Researcher: The surface this nanobody covers is mostly loops, with some helix and strand alongside, on an EfeO-type cupredoxin-like domain-containing protein from a Gemmatimonadota bacterium.

The target sequence is: MAVRSLTRAGVLLAALALAAPSRTGAQGTASERVQYVKVVGADYQFHAPASVEEGISVFHLVNAGSDVHQMTVIELGTGHTVKDFFDAMHAKGMPPAWAVTVGATPIIQKGTEALLALRLPPGKYVLACLIPASDGRSHTEKGMYQAFNVTPLAKAAAKPSAPAKAAPATPAKKP

The starting nanobody is: EVQLVESGGGVVQPGGSLRLSCVASRIIVPLAYVAWYRQTPGNQRDWLATIINDARINYADSVKGRFTVSRDNAKNTVYLQMNSLRPEDTALYYCRDFLRMYWGQGTLVTVSS

A model of the two together, with the target as the first chain:
């Protein structure tokens, strides 16, 4: 059965059915959407979408470089940038408290692939390859990171109460 | 909070040996991505050696053949075995955990005649 984003077009003319929300079938929530997200790793950069929708993301890491790589997903705190993250790392020698690692792939060899499935709430994130290079820098320090956003899933709008009803109804709220 | 602690530094004669240890607290996952560095006053940290999952070990040319990195997963410890020490090996020695993005506080090694 397909996940439904539908809202029944069952606005009854008898606006007395304004209790429709309690009768709507379960809709897929924004967090239940599953997305495939291709990530190509090269020496030393990621190529990935700049944003994904909230929900379950299945990251498919392809190592197209000549070095080994991995991918760590870090959630940045509200109002923080990737630059803020790296500046804090350099200043303190440890991650700032507002940045949280949410998952990582194992190390993969050149020409191989890995999958990482994560449930991601809306927010700002960074992909980072934490592998140390043979020169003592990390792959991240060589430029192998990429910021991305997780955007709120636009719900199938329960229609905002259209004025066509006999009485104005409160619009459906977005989360 | 994860903390890295280096130990095993001290004073040794030229030609001597020391074994440094890097131990992480409060971790569930073993130290898997670790490197050793050293620093003298007024200089940047110099990379010495890296170990990844026991499978990939790299050394800086300046220490290759004299220094050996190894790991003991049961003790969650990474070692730097330093042999044939020279006065120019005198420095503050650091370990770094790449997976958790942490540096240790350092342990002093003095090689003096």
């Amino acid at each position: 059965m397909a996940v439904r984003s539908l809202t029944r077009a069952g606005v009854l003319l008898a606006a007395l059915a304004l209790a429709a929300p309690s009768r709507t079938g379960a809709q897929g929530t924004a967090s239940e959407r599953v997305q495939y997200v291709k990530v190509v790793g090269a020496d030393y950069q990621f190529h990935a979408p700049a944003s994904v929708e909230e929900g379950i993301s299945v990251f498919h890491l392809v190592n197209a470089g000549s070095d080994v790589h991995q991918m760590t997903v870090i959630e940045l705190g509200t109002g923080h940038t990737v630059k803020d993250f790296f500046d804090a790392m350099h200043a303190k020698g440890m991650p700032p408290a507002w940045a949280v690692t949410v998952g990582a792939t194992p190390i993969i060899q050149k020409g191989t692939e890995a999958l990482l499935a994560l449930r991601l709430p809306p927010g700002k994130y960074v992909l980072a390859c934490l592998i140390p290079a043979s020169d003592g820098r990390s792959h991240t320090e060589k430029g192998m990171y990429q910021a991305f956003n997780v955007t709120p899933l636009a719900k199938a709008a329960a229609k905002p109460s259209a004025p066509a009803k006999a009485a104005p109804a409160t619009p459906a709220k977005k989360p | 909070e994860v903390q890295l602690v280096e130990s095993g530094g001290g004073v040794v004669q030229p030609g001597g040996s020391l074994r440094l240890s890097c131990v992480a607290s409060r971790i569930i996952v073993p130290l898997a991505y670790v490197a050793w560095y050293r620093q003298t006053p007024g200089n940047q940290r110099d990379w010495l050696a890296t170990i990844i999952n026991d499978a990939r070990i790299n050394y800086a040319d300046s220490v290759k053949g004299r220094f050996t990195v190894s790991r003991d997963n049961a003790k969650n410890t990474v070692y730097l075995q330093m042999n044939s020490l020279r006065p120019e090996d005198t420095a503050l020695y650091y370990c770094r955990d790449f997976l958790r993005m942490y540096w240790g506080q350092g342990t002093l090694v003095t090689v003096s005649s």

Modeller: Every structure and binding effect here is computed, and none is measured. Numbering runs sequentially along each chain, without an antibody scheme. Replacements are always in the binder, and each design is compared with the template, the best design so far.

Researcher: N58 in CDR2 rests against target S134. How does N58L affect binding strength?

Modeller: Predicted strength drops sharply, and the binder has no reliable placement. Leucine is similar in size but lacks the polar amide, which may suit the serine-bearing loop better.

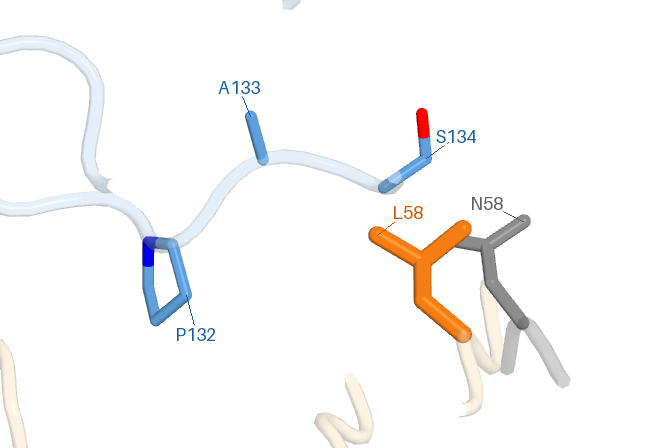
Close-up of N58L by target P132, A133 and S134, with the old side chain gray, the new one orange and target residues blue. Here and below, any dashes link polar atoms that lie close in one sampled model; some don't hold up in repeat predictions, and the text doesn't count them.

Researcher: I52 in CDR2 lies against target P132, and R96 in CDR3 forms a salt bridge with target E141. Should I worry about I52P with R96W?

Modeller: Yes, binding is predicted to worsen greatly, with no dependable pose. Proline constrains the backbone and tryptophan removes the positive charge, so either could be responsible.

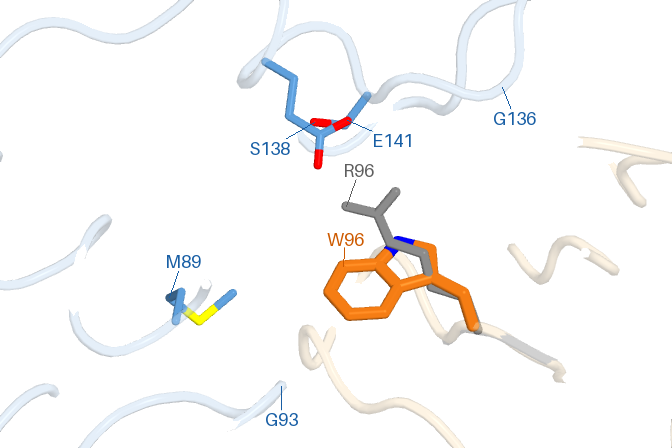
R96W, laid onto the template's pose, with target M89, G93 and E141.

Researcher: In CDR3, L99 grazes target L130, while M101 nestles among target I74, F85, M89, P95 and L130. Does L99S with M101V retain, exceed or fall short of the template's binding?

Modeller: It falls far short in the prediction, and its placement is uncertain. Both side chains shrink, probably leaving that hydrophobic patch poorly covered.

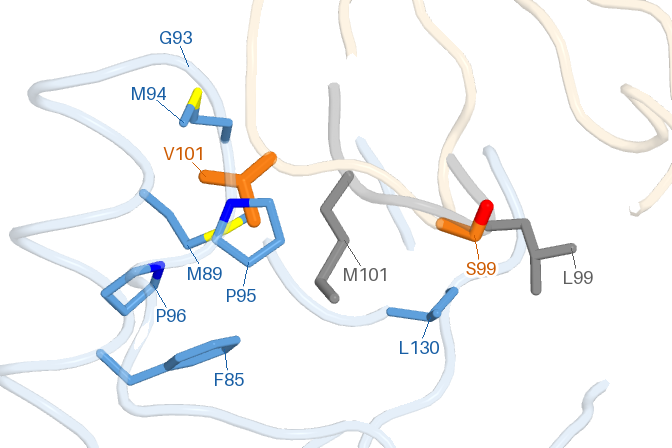
M101V and L99S, laid onto the template's pose, with target F85, M89, P95 and L130.

Researcher: T50 in CDR2 touches target P132. Does T50N improve recognition?

Modeller: No, modelled recognition is much worse. N50 keeps that contact and adds a hydrogen bond to the backbone of target A133, while binder Y33 reaches target L130. These added contacts don't explain the decline.

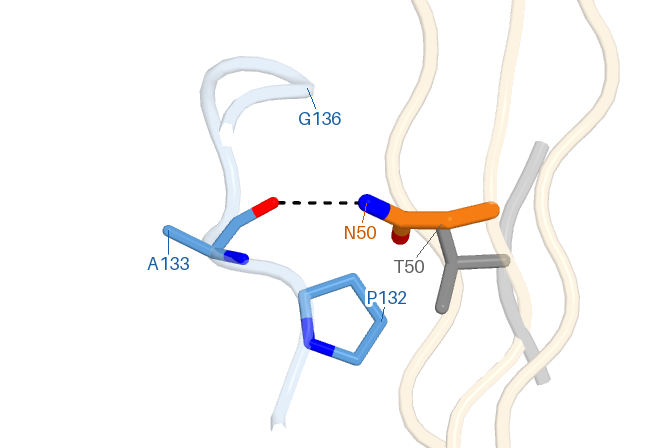
T50N beside target P132, A133 and G136.

Researcher: R96 pairs with target E141, and F98 in CDR3 sits against target P132 and S138. Would R96M with F98D be worth keeping?

Modeller: No, expected binding declines steeply, and no convincing pose emerges. Losing a positive charge and adding a negative one near target E141 may be unfavorable, as may burying aspartate against proline.

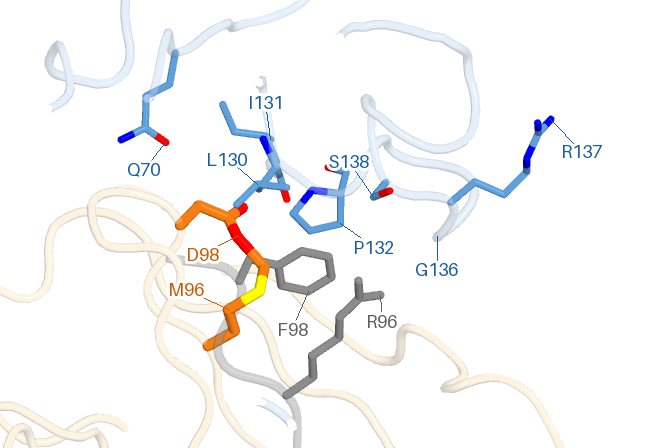
F98D and R96M with target L130, P132 and S138.

Researcher: Gain, loss or no change from F98M alone, replacing that ring against target P132 and S138?

Modeller: A large predicted loss, without a trustworthy pose. Methionine is still hydrophobic, but this template may depend on the ring's rigid shape.

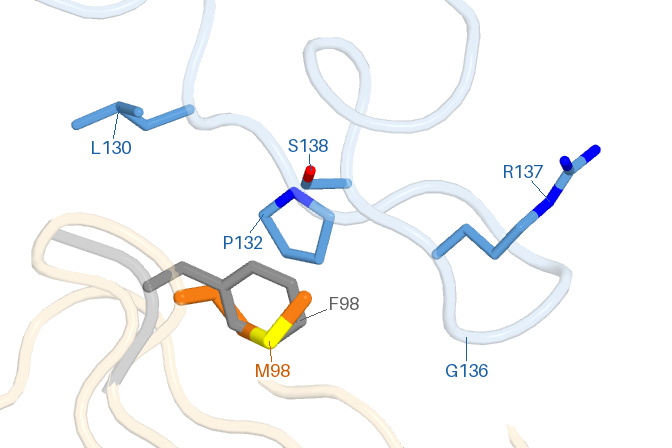
F98M, laid onto the template's pose, with target L130, P132 and S138.

Researcher: In CDR1, V29 has no lasting target contact, and Y33 leans on target I107, I131 and P132. What is the impact of V29S with Y33A?

Modeller: Predicted binding strength increases, and this becomes the template. Of those three target residues, A33 keeps only P132, while S29 stays clear of the target. Binder L99 now meets target Q70 and I107. Removing the tyrosine may let CDR3 settle closer, though the two replacements aren't tested separately.

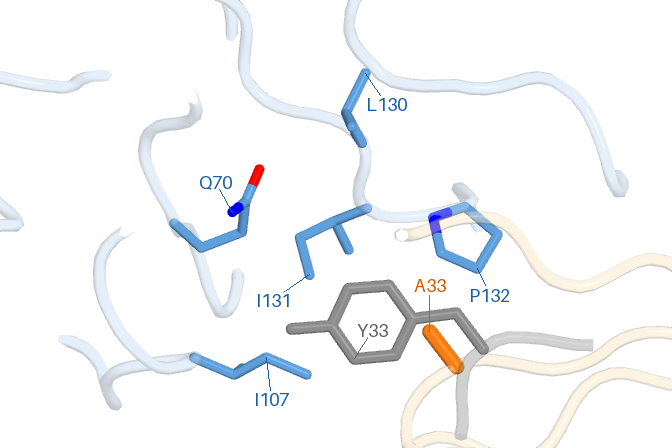
Y33A with target Q70, I107, I131 and P132.

Researcher: F98 still contacts target P132 and S138, and Y102 in CDR3 lies on target M94 and P95. Might F98G with Y102N wreck binding?

Modeller: Yes, it is predicted to be far weaker. G98 only brushes target L130, and N102 has no stable contact. The binder shifts, bringing its A35 onto target P132, while its I52 leaves that proline and its R56 loses a hydrogen bond to the proline's backbone. Stripping two aromatic rings probably removes too much packing surface.

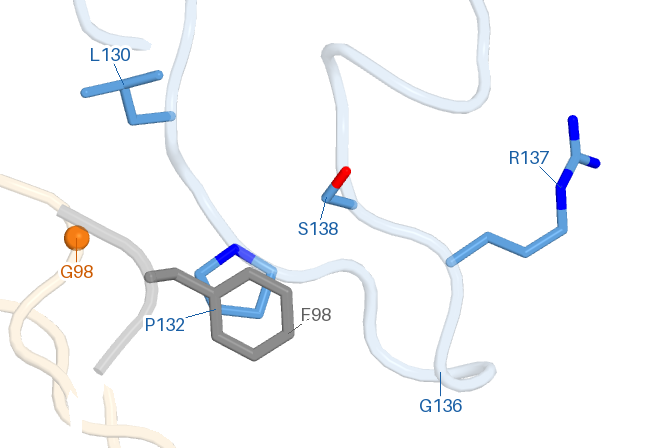
F98G with target L130, P132 and S138.

Researcher: Here I52 touches target V68, I107 and P132; F98 touches target P132 and S138; and M101 touches target F85, M89, P95 and L130. How do I52M, F98L and M101L together compare with the template?

Modeller: They fall well short in predicted binding, with no settled pose. All three remain hydrophobic, which suggests that shape matters too, but none can be singled out.

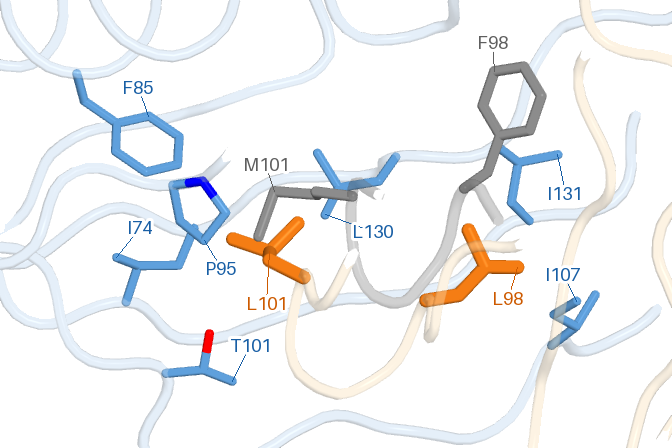
M101L and F98L with target F85, P95, L130 and I131.

Researcher: D54 in CDR2 makes no steady contact. Does D54E confer better recognition?

Modeller: No, computed recognition is about the same, so the template stays. E54 keeps the charge and also stays off the target, which probably explains the indifference.

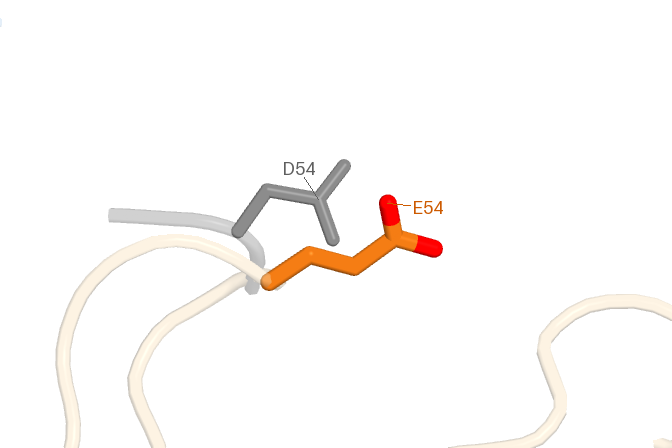
D54E, with no target residue close enough to be drawn.

Researcher: L99 lies against target Q70 and I107, and M101 against target F85, M89, P95 and L130. Is L99F with M101L worth adopting?

Modeller: No, predicted binding declines greatly. F99 keeps both partners, but L101 holds only target M89 and L130. Binder F98 gains target L130, while binder A33 and I52 come off target P132. Branched leucine may lack methionine's reach, or the new ring may push its neighbors away.

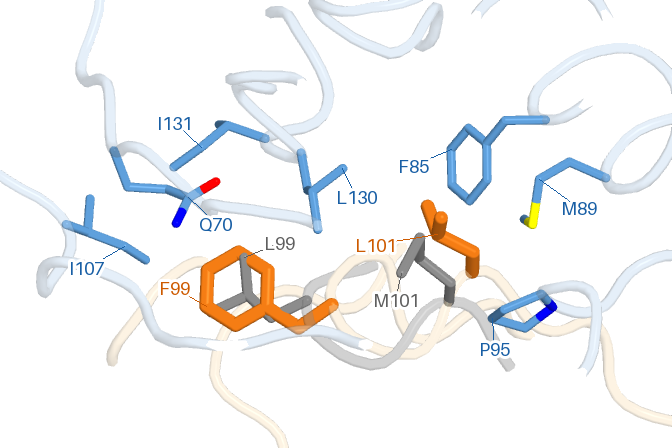
M101L and L99F with target Q70, F85, M89, I107 and L130.

Researcher: A33 and F98 both touch target P132, and F98 also meets target S138. Gain, loss or no change from A33Q with F98W?

Modeller: A heavy loss in the model, with no credible placement. Enlarging two side chains beside the same proline plausibly crowds it.

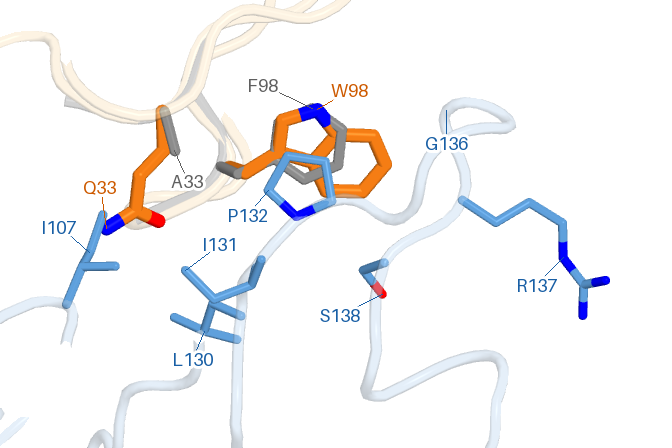
F98W and A33Q, laid onto the template's pose, with target I107, P132 and S138.

Researcher: In this template R96 only skims target E141. What does R96N do to binding strength?

Modeller: It is predicted to decrease markedly. N96 has no lasting contact, and the pose moves. Binder R56 loses its hydrogen bond to target P132, binder F98 leaves target S138, and binder M101 leaves target M89. Arginine may help position the binder even without a firm salt bridge.

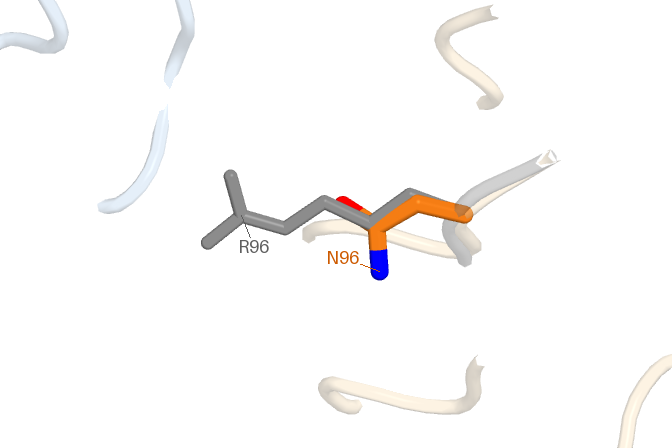
R96N, with the old binder laid onto the new pose and no target residue close enough to be drawn.

Researcher: R56 in CDR2 forms a salt bridge with target D67 and a hydrogen bond to the backbone of target P132. Is R56S cause for worry?

Modeller: Yes, binding is predicted to worsen. S56 loses both interactions, presumably being too short and uncharged. A new hydrogen bond from binder W103 to the backbone of target G93 doesn't make up for them.

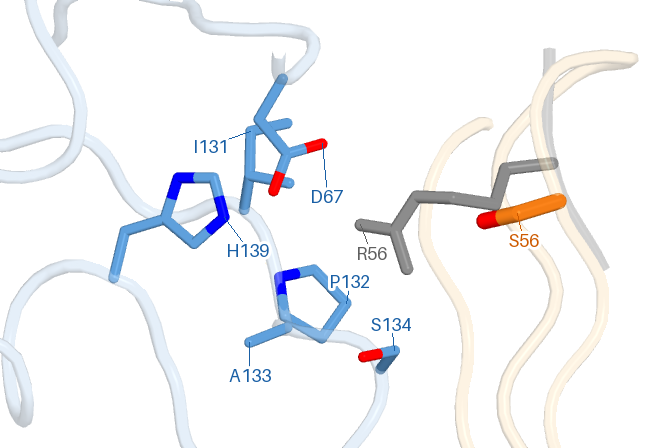
R56S with target D67, P132 and A133.

Researcher: Take F98M on the template carrying S29 and A33, where F98 contacts target P132 and S138. Does it retain, exceed or fall short of that template's binding?

Modeller: It exceeds it in the prediction and becomes the template. M98 keeps target P132 but not S138, and binder A33 loses the proline. Binder R96 and W103 both gain hydrogen bonds to the backbone of target G93. The same replacement fares badly in the starting design, so its value depends on context. Perhaps the flexible chain fits only once binder Y33 is gone.

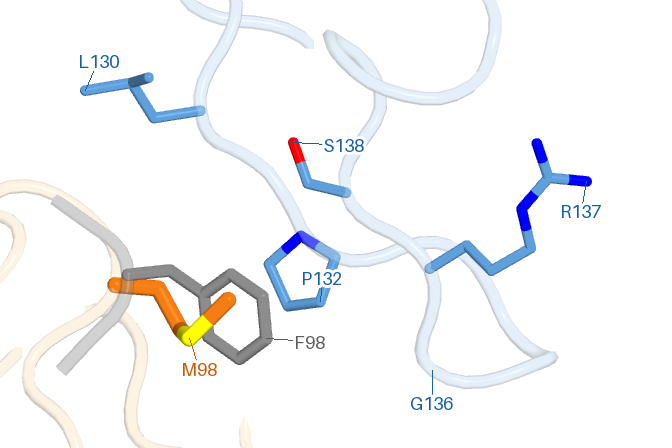
F98M with target L130, P132 and S138.

Researcher: Now A33 and CDR2's N53 just brush target I107, and D54 has no regular partner. Do A33V, N53H and D54E improve recognition?

Modeller: Yes, predicted recognition improves, and all three enter the template. V33 rests on target P132, H53 has no steady contact, and E54 grazes target Q109. Binder A55 gains target V68, while binder I52 gives up target I107 and P132. Valine may fill the space beside the proline, and D54E alone is neutral on an earlier template, but the credit can't be divided.

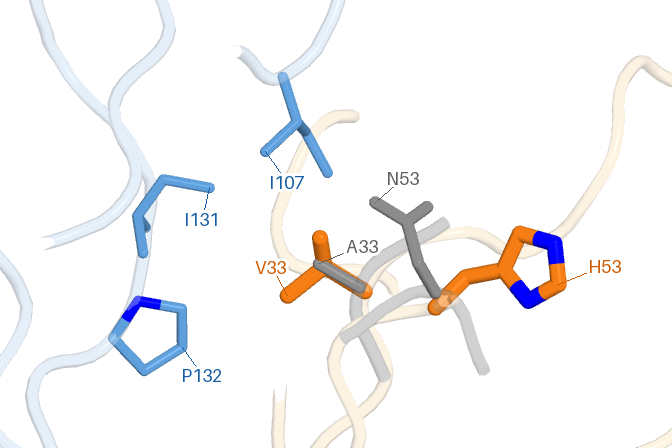
A33V and N53H with target I107, I131 and P132.

Researcher: A32 in CDR1 skims target I107. R56 bonds with target D67 and P132 and lies on target A133, and L99 covers target Q70, I107 and L130. Would A32S, R56T and L99M be worth keeping?

Modeller: No, modelled binding falls a long way. S32 and T56 have no stable contacts, and M99 trades target I107 for I131. Binder H53 picks up target I107, while binder A55 loses target V68. Losing the arginine probably contributes, since R56S alone also lowers predicted binding.

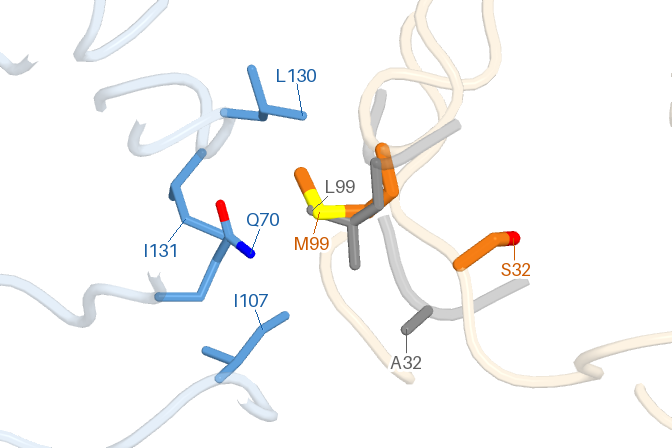
L99M and A32S with target Q70, I107, L130 and I131.

Researcher: V33 sits on target P132. Gain, loss or no change from V33F?

Modeller: A large predicted loss, with no reliable pose. The ring is probably too bulky here, consistent with the earlier improvement when tyrosine goes.

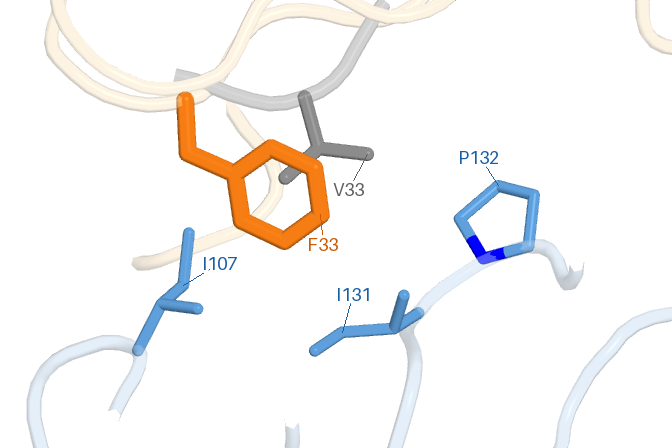
V33F with target I107, I131 and P132.

Researcher: Which design is best overall?

Modeller: The one carrying V29S, Y33A followed by A33V, N53H, D54E and F98M. It is predicted to bind far better than the start, with a confidently modelled interface.

Its sequence is: EVQLVESGGGVVQPGGSLRLSCVASRIISPLAVVAWYRQTPGNQRDWLATIIHEARINYADSVKGRFTVSRDNAKNTVYLQMNSLRPEDTALYYCRDMLRMYWGQGTLVTVSS

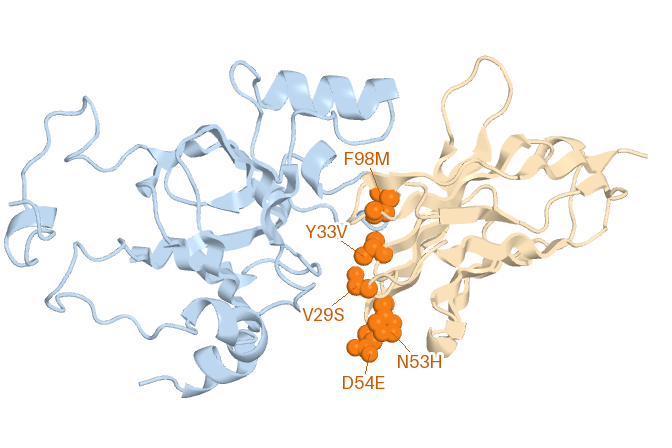
The whole final complex, with the target pale blue, the binder pale orange and side chains that differ from the start as orange spheres.

Researcher: What does this target want from a binder?

Modeller: The predictions favor a close, uncrowded fit around target P132, from binder T50, a small hydrophobic residue at 33 and, in that setting, methionine at 98. Binder L99 covers target Q70, I107 and L130, and the long, unbranched M101 reaches target M89, P95 and L130, though both are only tested alongside other replacements.

On the polar side, they favor binder R56 for target D67 and the P132 backbone, and binder N58 beside target S134. Binder R96 is also favored, and joins W103 in bonding to the backbone of target G93. Position 54 tolerates either acidic residue.

The predictions argue against a ring at binder position 33, asparagine at 50, leucine at 58, shortening either arginine, and stripping bulk from CDR3.